Researcher: Which surface does the binder cover on this target, a CheY-like chemotaxis protein from Alphaproteobacteria? The binder is a 70-residue minibinder.

Target: MLVVEDEPILRLDAISMVEKAGFEAVEALSSADAIRLLEERLDIRLVYMDLDMPRSRKGIEIAAAIRKRWPPIEIILTAAYFTRESVELPERAEFYPKPVDHVEIVGAMRRLMDREAAKPV

Starting binder: SSEKERRILRKIRLMDGFFRRLVEYHREEMRELREEGDREAERREFRKFVRVMIRQARIYLRQLEEMARQ

Predicted structure:
């Protein structure tokens, strides 16, 4: 899974959730870094992105571009500065307001990764 | 227990990182709005920032209080 988060404490917290869900975390510190990693890594199946990144404030547009360019990749978005109603989520993207609930997020990661795995068969 | 203490300290560390990011996000939004000179948009952004800060502070306070009672 790709974790897109530039704040080190929040990034470690997100990595701990990915690992608890049973997956390997790949880290991106910006939206641009995330796009580069998605172009280089064919094994990324889920993106977990913080929309509150000061240097990457176009996170919704980036999430839409990811959906368009890599349709099978699952997308989880988190924010405090936005509400689910205030953003236009890409198709099948899930939104979780901050502060995130670890049980809820780990559950979502497992559910979405199971859905992705079942589709190729 | 030491597990309880670790969870509380982790929550406090998350609060620190989280609120620093909200302030930085607001500063960047305000910088752009000031460059455009739209004073009404600046006032709307400030009010939004304050509402978000208050909402989030109340949620984190409640979570810390609950963890301390366990």
């Amino acid at each position: 899974m790709l974790v897109v988060e530039d704040e080190p404490i929040l990034r470690l917290d997100a990595i701990s959730m990915v690992e608890k869900a049973g997956f390997e975390a790949v880290e991106a510190l910006s939206s641009a870094d995330a796009i580069r990693l998605l172009e280089e890594r064919l094994d990324i199946r889920l993106v977990y992105m913080d929309l509150d990144m000061p240097r990457s404030r176009k996170g919704i547009e980036i999430a839409a571009a990811i959906r368009k360019r890599w349709p099978p990749i699952e997308i989880i978005l988190t924010a405090a500065y936005f509400t689910r109603e205030s953003v236009e989520l890409p198709e099948r993207a899930e939104f979780y307001p901050k502060p995130v609930d670890h049980v809820e997020i780990v559950g979502a990661m497992r559910r979405l990764m199971d859905r992705e795995a079942a589709k190729p068969v | 227990s030491s597990e309880k203490e670790r969870r509380i300290l982790r929550k406090i560390r998350l609060m620190d990182g989280f609120f620093r990011r909200l302030v930085e996000y607001h500063r960047e939004e305000m910088r752009e709005l000031r460059e455009e000179g739209d004073r009404e948009a600046e006032r709307r952004e400030f009010r939004k920032f304050v509402r978000v800060m208050i909402r989030q502070a109340r949620i984190y306070l409640r979570q810390l209080e609950e963890m301390a009672r366990q």

Modeller: Its two helices cover a helical patch around the target's Ile9 and Asp13, and loops bearing Glu7, Asp52 to Arg57, Ala80 to Phe82, Lys98 and Pro99. Every structure and outcome here is computed, with no binding measurements behind it. Each mutant is compared with the incumbent, the best design so far.

Researcher: The binder's Gln56, in helix 2, rests on the target's Ala80 and hydrogen-bonds to the backbone of Lys98. Does Gln56→Asn tend to improve or spoil predicted binding?

Modeller: It tends to spoil it, and no reliable pose emerges. Asparagine keeps the amide but is one carbon shorter, so it probably cannot reach that backbone.

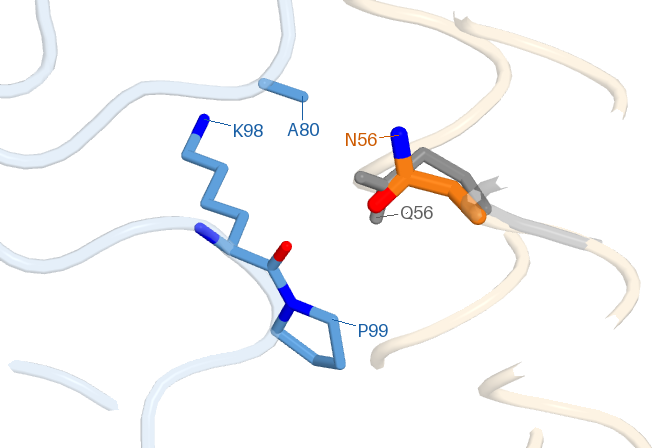
Gln56→Asn on the earlier pose, with the old side chain gray, the new one orange and the target's Ala80, Lys98 and Pro99 blue. Here and below, any dashes link polar atoms that lie close in one sampled model; the discussion ignores those that don't recur across predictions.

Researcher: The binder's Leu22, in helix 1, just grazes the target's Asp52, Ala80 and Tyr81. Is binding predicted to be better with Leu22→Phe?

Modeller: No, worse, and the binder's placement becomes uncertain. Light contact need not mean spare room, and a rigid ring may crowd these loops.

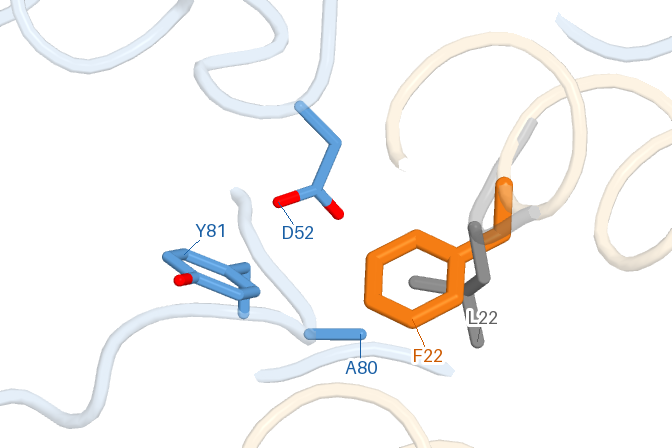
Leu22→Phe beside the target's Asp52, Ala80 and Tyr81.

Researcher: Arg21, in binder helix 1, forms salt bridges with the target's Glu5, Asp6 and Asp50, lies against Glu7, Met53 and Pro54, and hydrogen-bonds to Asp52's backbone. Should I expect Arg21→Phe to leave binding intact, or change it?

Modeller: Expect a large change for the worse, with no dependable pose. A bulky, inflexible ring probably fits this acidic hollow poorly.

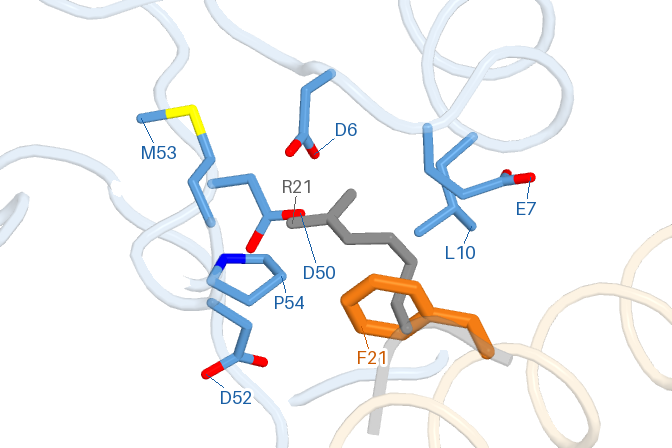
Arg21→Phe among the target's Asp6, Glu7, Asp50, Asp52 and Pro54.

Researcher: Phe18, in binder helix 1, sits against the target's Ala80 and Lys98. Does Phe18→Ala strengthen or weaken the modelled complex?

Modeller: It weakens it greatly, leaving no trustworthy pose. A methyl group presumably cannot cover Ala80 and the hydrocarbon stem of Lys98.

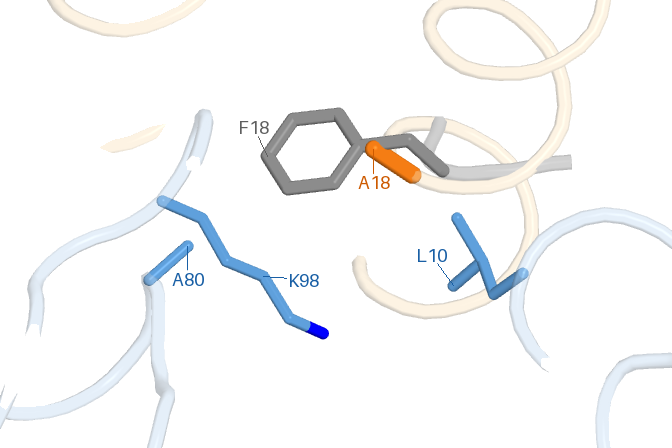
Phe18→Ala on the earlier pose, near the target's Leu10, Ala80 and Lys98.

Researcher: Take Phe18→Trp with Glu45→Ala and Val52→Ala. In binder helix 2, Glu45 touches and hydrogen-bonds to the target's Tyr81, while Val52 contacts Ala80 and Tyr81. How do these swaps alter predicted recognition?

Modeller: Recognition worsens sharply, and no pose is convincing. Tryptophan may be too large, and the alanines may leave Tyr81 unsupported, but the effects cannot be separated.

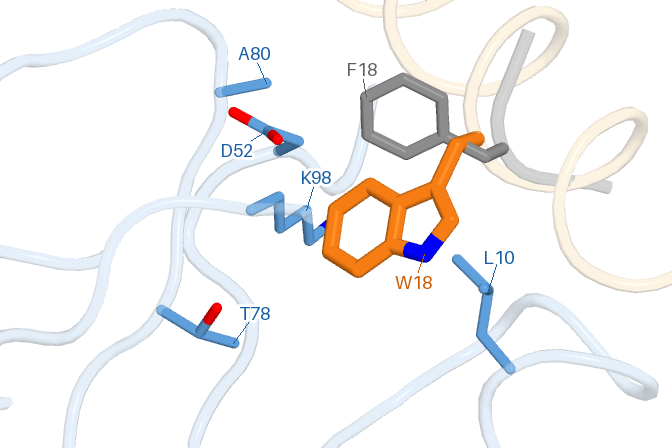
Phe18→Trp on the earlier pose, near the target's Leu10, Asp52, Ala80 and Lys98.

Researcher: Back to the binder's Arg21, among the target's acidic residues. Does Arg21→Val tend to improve or spoil modelled binding?

Modeller: It tends to improve it, so this mutant becomes the incumbent. Val21 gives up the salt bridges and nestles against the target's Glu7, Asp52 and Pro54, while the binder's Leu22 gains contact with Tyr81. Given the phenylalanine result, compactness seems to matter more than charge, perhaps by letting the helix settle closer.

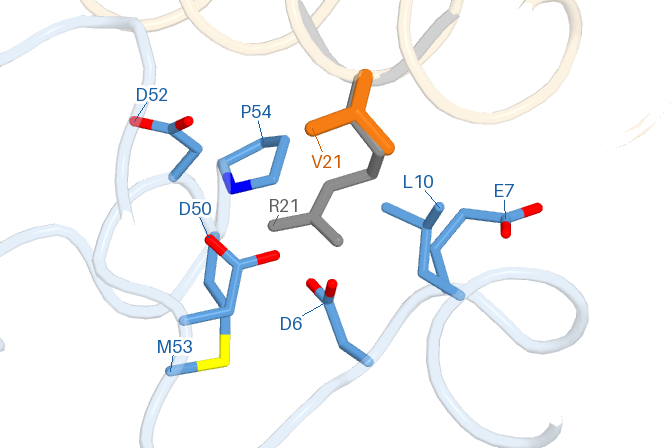
Arg21→Val among the target's Asp6, Glu7, Asp50, Asp52 and Pro54.

Researcher: The binder's Glu29, in helix 1, lies against the target's Arg57 in a salt bridge. Does the model favor Glu29→Arg?

Modeller: No, predicted binding is far worse, and the pose is unresolved. The swap likely turns attraction to Arg57 into repulsion.

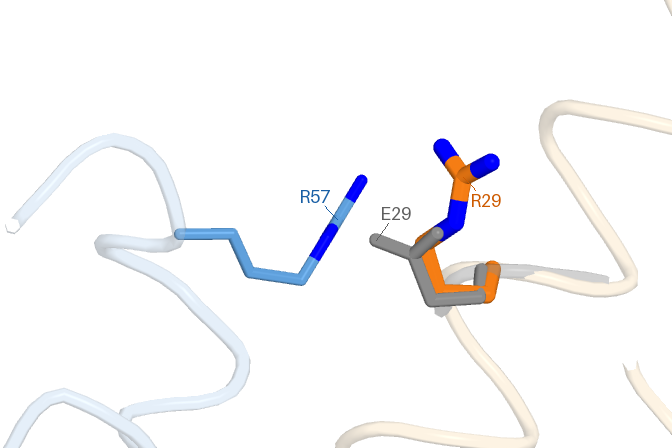
Glu29→Arg on the earlier pose, facing the target's Arg57.

Researcher: Tyr25, in binder helix 1, touches the target's Asp52, Met53, Pro54, Arg57, Tyr81 and Phe82. Should I expect Tyr25→Thr to preserve binding or change it?

Modeller: Expect it to get much worse, with no credible pose. The ring spans two target loops, and threonine is probably too short to do so.

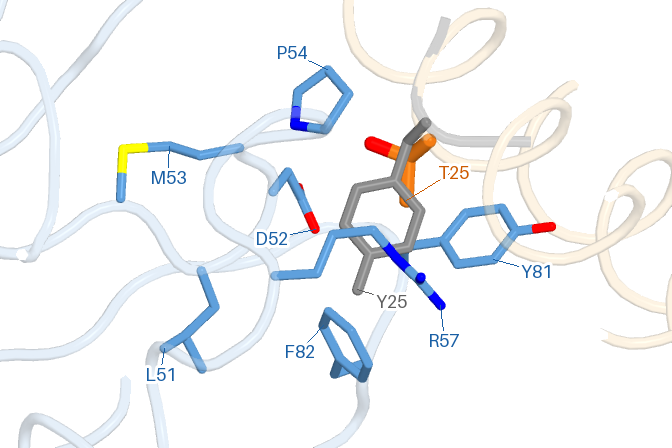
Tyr25→Thr near the target's Asp52, Met53, Pro54, Arg57, Tyr81 and Phe82.

Researcher: At that same position between the loops, does Tyr25→Lys strengthen or weaken the predicted complex?

Modeller: It weakens it. Lys25 keeps only the target's Tyr81 and Phe82. The binder's Val21 picks up Leu10, but its Glu29 loses Arg57. Length apparently cannot replace a broad ring, and the positive charge may disturb Arg57.

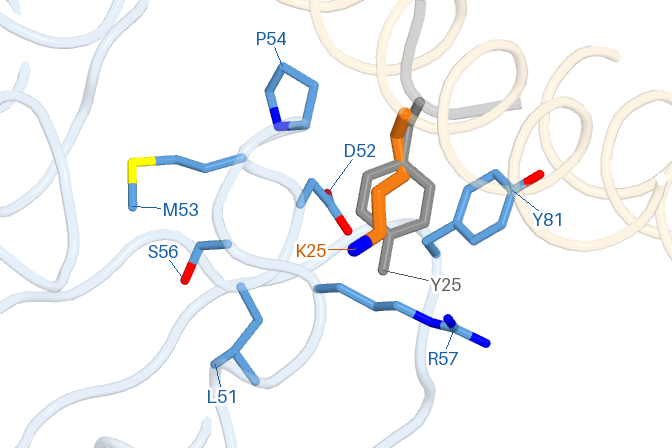
Tyr25→Lys near the target's Asp52, Met53, Pro54, Arg57 and Tyr81.

Researcher: Tyr60, in binder helix 2, rests on the target's Pro99. How does Tyr60→Trp alter recognition in the model?

Modeller: Recognition improves, and the swap is kept. Trp60 still rests on Pro99, and proline often stacks well on aromatic rings, so the broader face may help. The binder's Arg31 also comes near the like-charged target Arg57, which would not explain a gain.

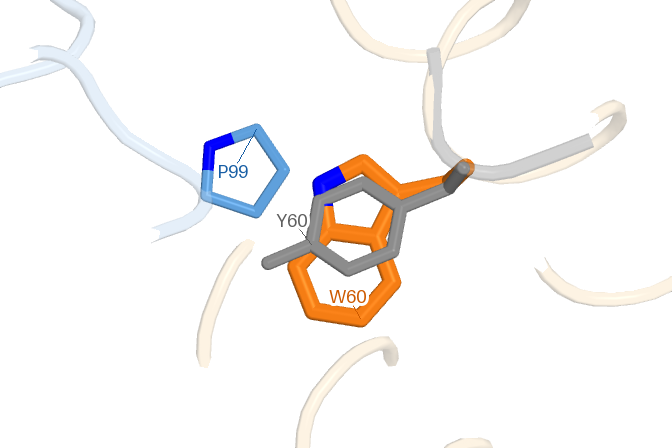
Tyr60→Trp against the target's Pro99.

Researcher: Gly17, in binder helix 1, hardly reaches the target's Glu7. Does Gly17→Ala tend to help or spoil predicted binding?

Modeller: It tends to help, and joins the incumbent. Ala17 meets the target's Ile9 and Leu10, the binder's Arg20 regains a salt bridge with Glu7 that the starting design had, and its Arg31 no longer sits near Arg57. The methyl plausibly fills a small hydrophobic gap and steadies the helix.

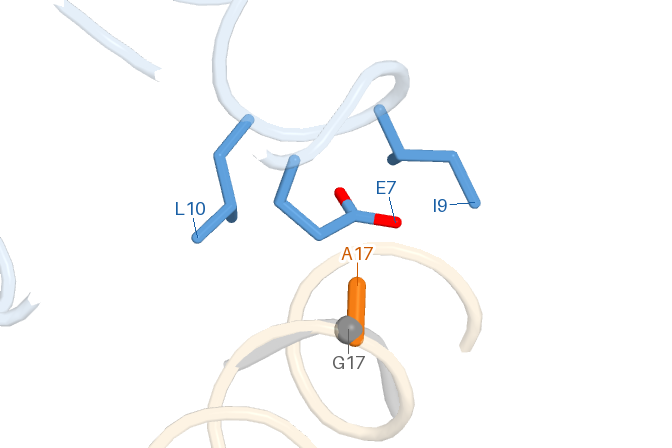
Gly17→Ala beside the target's Glu7, Ile9 and Leu10.

Researcher: The binder's Glu29 still pairs with the target's Arg57. Is this incumbent predicted to bind better with Glu29→Arg?

Modeller: No, worse, though a pose survives this time. Arg29 touches Arg57 without a salt bridge, and the binder's Phe49 loses the target's Tyr81. The intervening swaps may cushion the charge reversal.

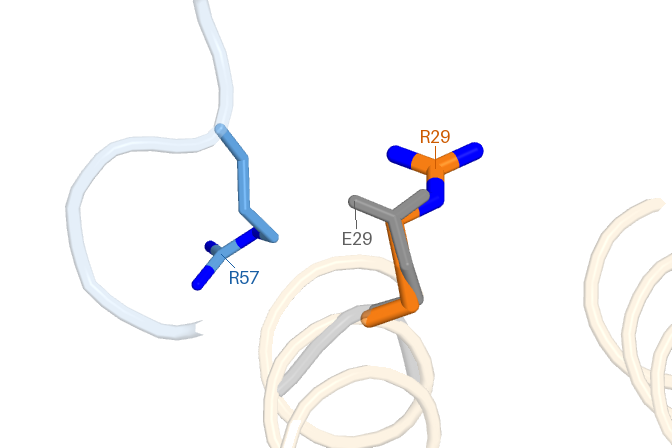
Glu29→Arg next to the target's Arg57.

Researcher: Consider Arg20→Val, Arg55→His and Trp60→Ile together. The binder's Arg20 pairs with the target's Glu7, its Arg55 currently has no stable partner, and its Trp60 covers Pro99. Should I expect binding to stay intact or change?

Modeller: Expect a steep change for the worse, without a reliable pose. Losing the salt bridge or the aromatic face could be responsible, but no swap is isolated.

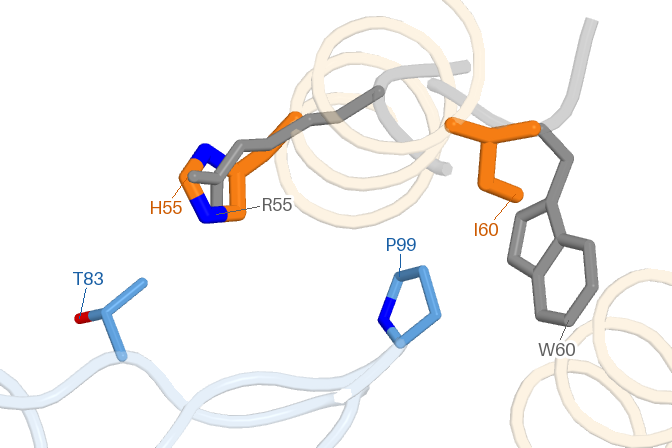
Trp60→Ile and Arg55→His, with the target's Thr83 and Pro99.

Researcher: Glu24, in binder helix 1, leans on the target's Pro54. Does Glu24→Asp strengthen or weaken the computed complex?

Modeller: It does neither, so the incumbent stays. Asp24 keeps the charge and still reaches Pro54, suggesting the extra length is dispensable.

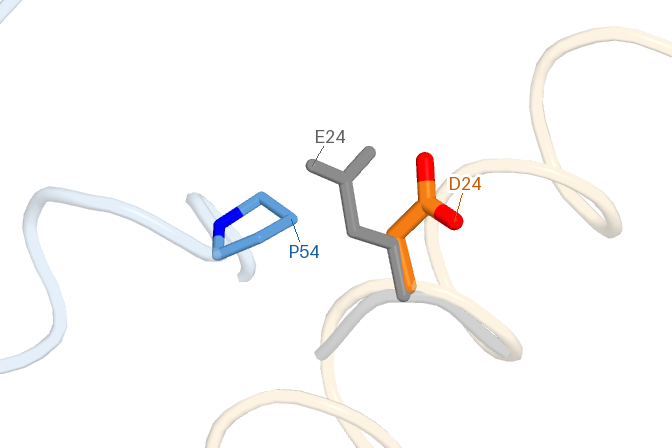
Glu24→Asp beside the target's Pro54.

Researcher: Ser1, at the binder's tip, has no lasting contact with the target. How does Ser1→Met alter predicted recognition?

Modeller: Recognition is essentially unchanged, and the swap is dropped. Met1 finds no steady partner either, probably being too far from the interface.

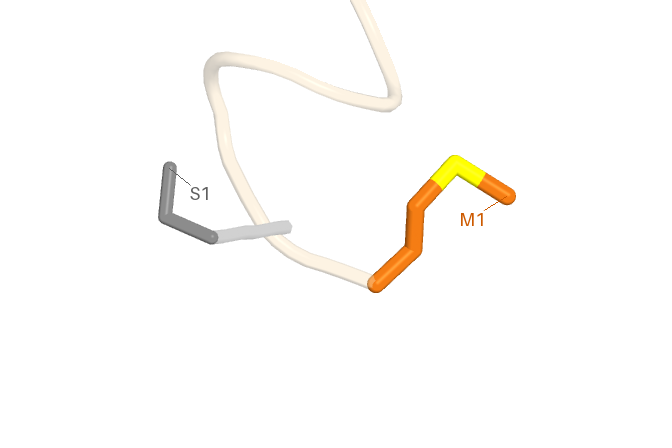
Ser1→Met, with the old binder laid onto the new pose and no target residue close enough to draw.

Researcher: Now combine Val21→Arg, Tyr25→Val and Lys48→Tyr. The binder's Val21 touches the target's Glu7, Asp52 and Pro54, its Tyr25 spans the two loops, and its Lys48, in helix 2, lies on Tyr81 and hydrogen-bonds to that residue's backbone. Does this tend to improve or spoil modelled binding?

Modeller: It tends to spoil it badly, and the binder adopts a different pose. Arg21 forms a salt bridge with the target's Asp13 and a hydrogen bond with His102. Val25 moves to Ile9 and Leu12, and Tyr48 lies along Glu7 to Ile9, hydrogen-bonding at both ends. New contacts need not mean a better complex. Losing Tyr25 is a plausible cause, given the earlier mutants, but the other swaps may contribute.

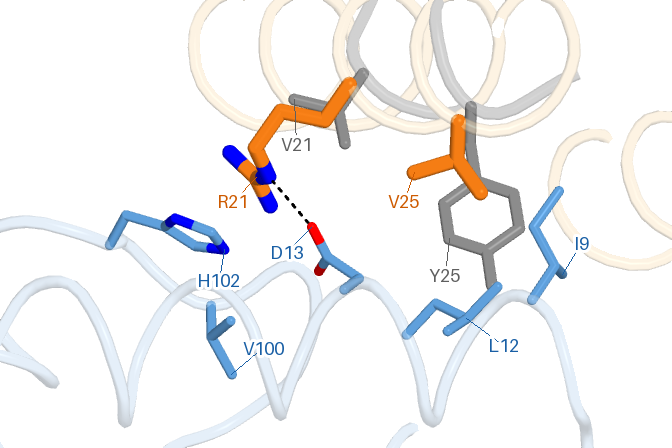
Tyr25→Val and Val21→Arg near the target's Ile9, Leu12, Asp13 and His102, with the old binder laid onto the new pose.

Researcher: Take Phe18→Leu, Val23→Asp and Lys48→His. The binder's Phe18 contacts the target's Ala80 and Lys98, its Val23, in helix 1, has no steady partner, and its Lys48 holds Tyr81. Is predicted binding better with these?

Modeller: Yes, better, and all three are carried forward. Leu18 and His48 preserve the old contacts, Asp23 stays off the interface, and the binder's Leu22 and His26 gain contact with Tyr81. The fit around that ring may be snugger, but no single swap can take the credit.

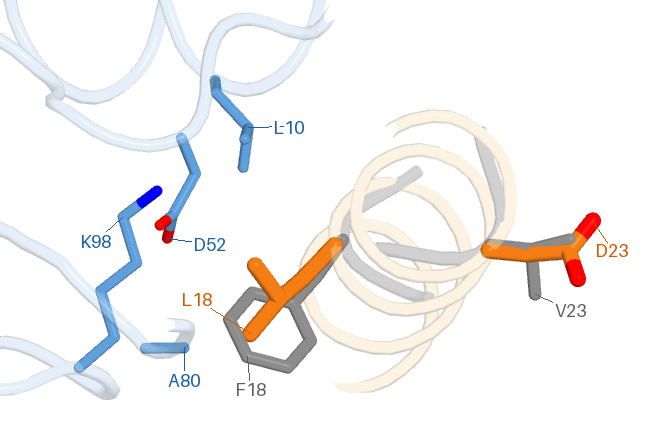
Phe18→Leu and Val23→Asp, with the target's Leu10, Asp52, Ala80 and Lys98.

Researcher: The binder's Glu24 touches the target's Pro54 and now forms a salt bridge with the target's Arg55. The binder's Ile59 and Trp60 both rest on Pro99. Should I expect Glu24→Val, Ile59→Thr and Trp60→Phe together to leave binding intact, or change it?

Modeller: Expect it to become far worse, with no clear pose. The mutant loses a charge pair and offers Pro99 less hydrophobic surface, and either could matter.

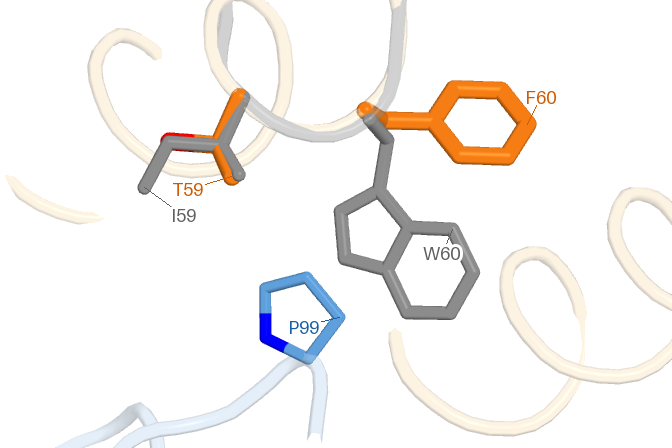
Ile59→Thr and Trp60→Phe on the earlier pose, beside the target's Pro99.

Researcher: Which design is best overall?

Modeller: The one carrying Gly17→Ala, Phe18→Leu, Arg21→Val, Val23→Asp, Lys48→His and Tyr60→Trp. It is predicted to bind far better than the starting design, and its interface is modelled with confidence.

Final binder: SSEKERRILRKIRLMDALFRVLDEYHREEMRELREEGDREAERREFRHFVRVMIRQARIWLRQLEEMARQ

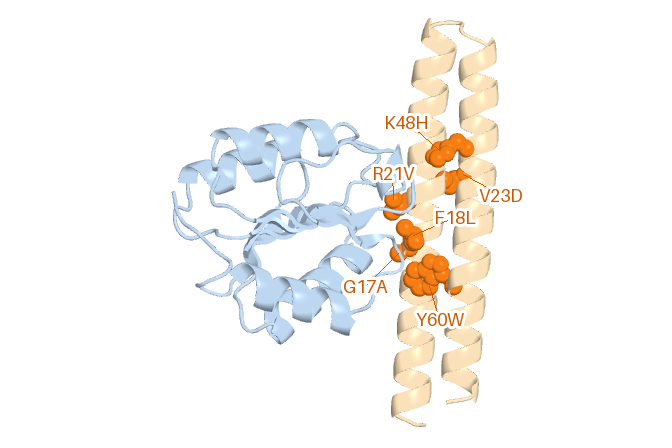
The final complex, with the target pale blue, the binder pale orange and side chains that differ from the start as orange spheres.

Researcher: So what does this target want from a binder?

Modeller: Along binder helix 1, the predictions favor alanine at 17 against the target's Ile9 and Leu10, a medium-sized hydrophobic residue at 18 over Ala80 and Lys98, compact valine at 21, leucine at 22, and tyrosine at 25 spanning the loops. They favor an acid at 29, which joins the binder's Glu28 and Glu32 around the target's Arg57, while either acid serves at 24.

Along helix 2, they favor glutamine at 56, reaching the target's Lys98 backbone, and tryptophan at 60 on Pro99. The best design also surrounds the target's Tyr81 with binder residues including Glu45, His48, Phe49 and Val52, though these are not tested singly.

The predictions argue against phenylalanine at binder positions 21 or 22, alanine at 18, shortening Gln56, removing the ring of Tyr25, and placing a positive charge at 29 opposite the target's Arg57.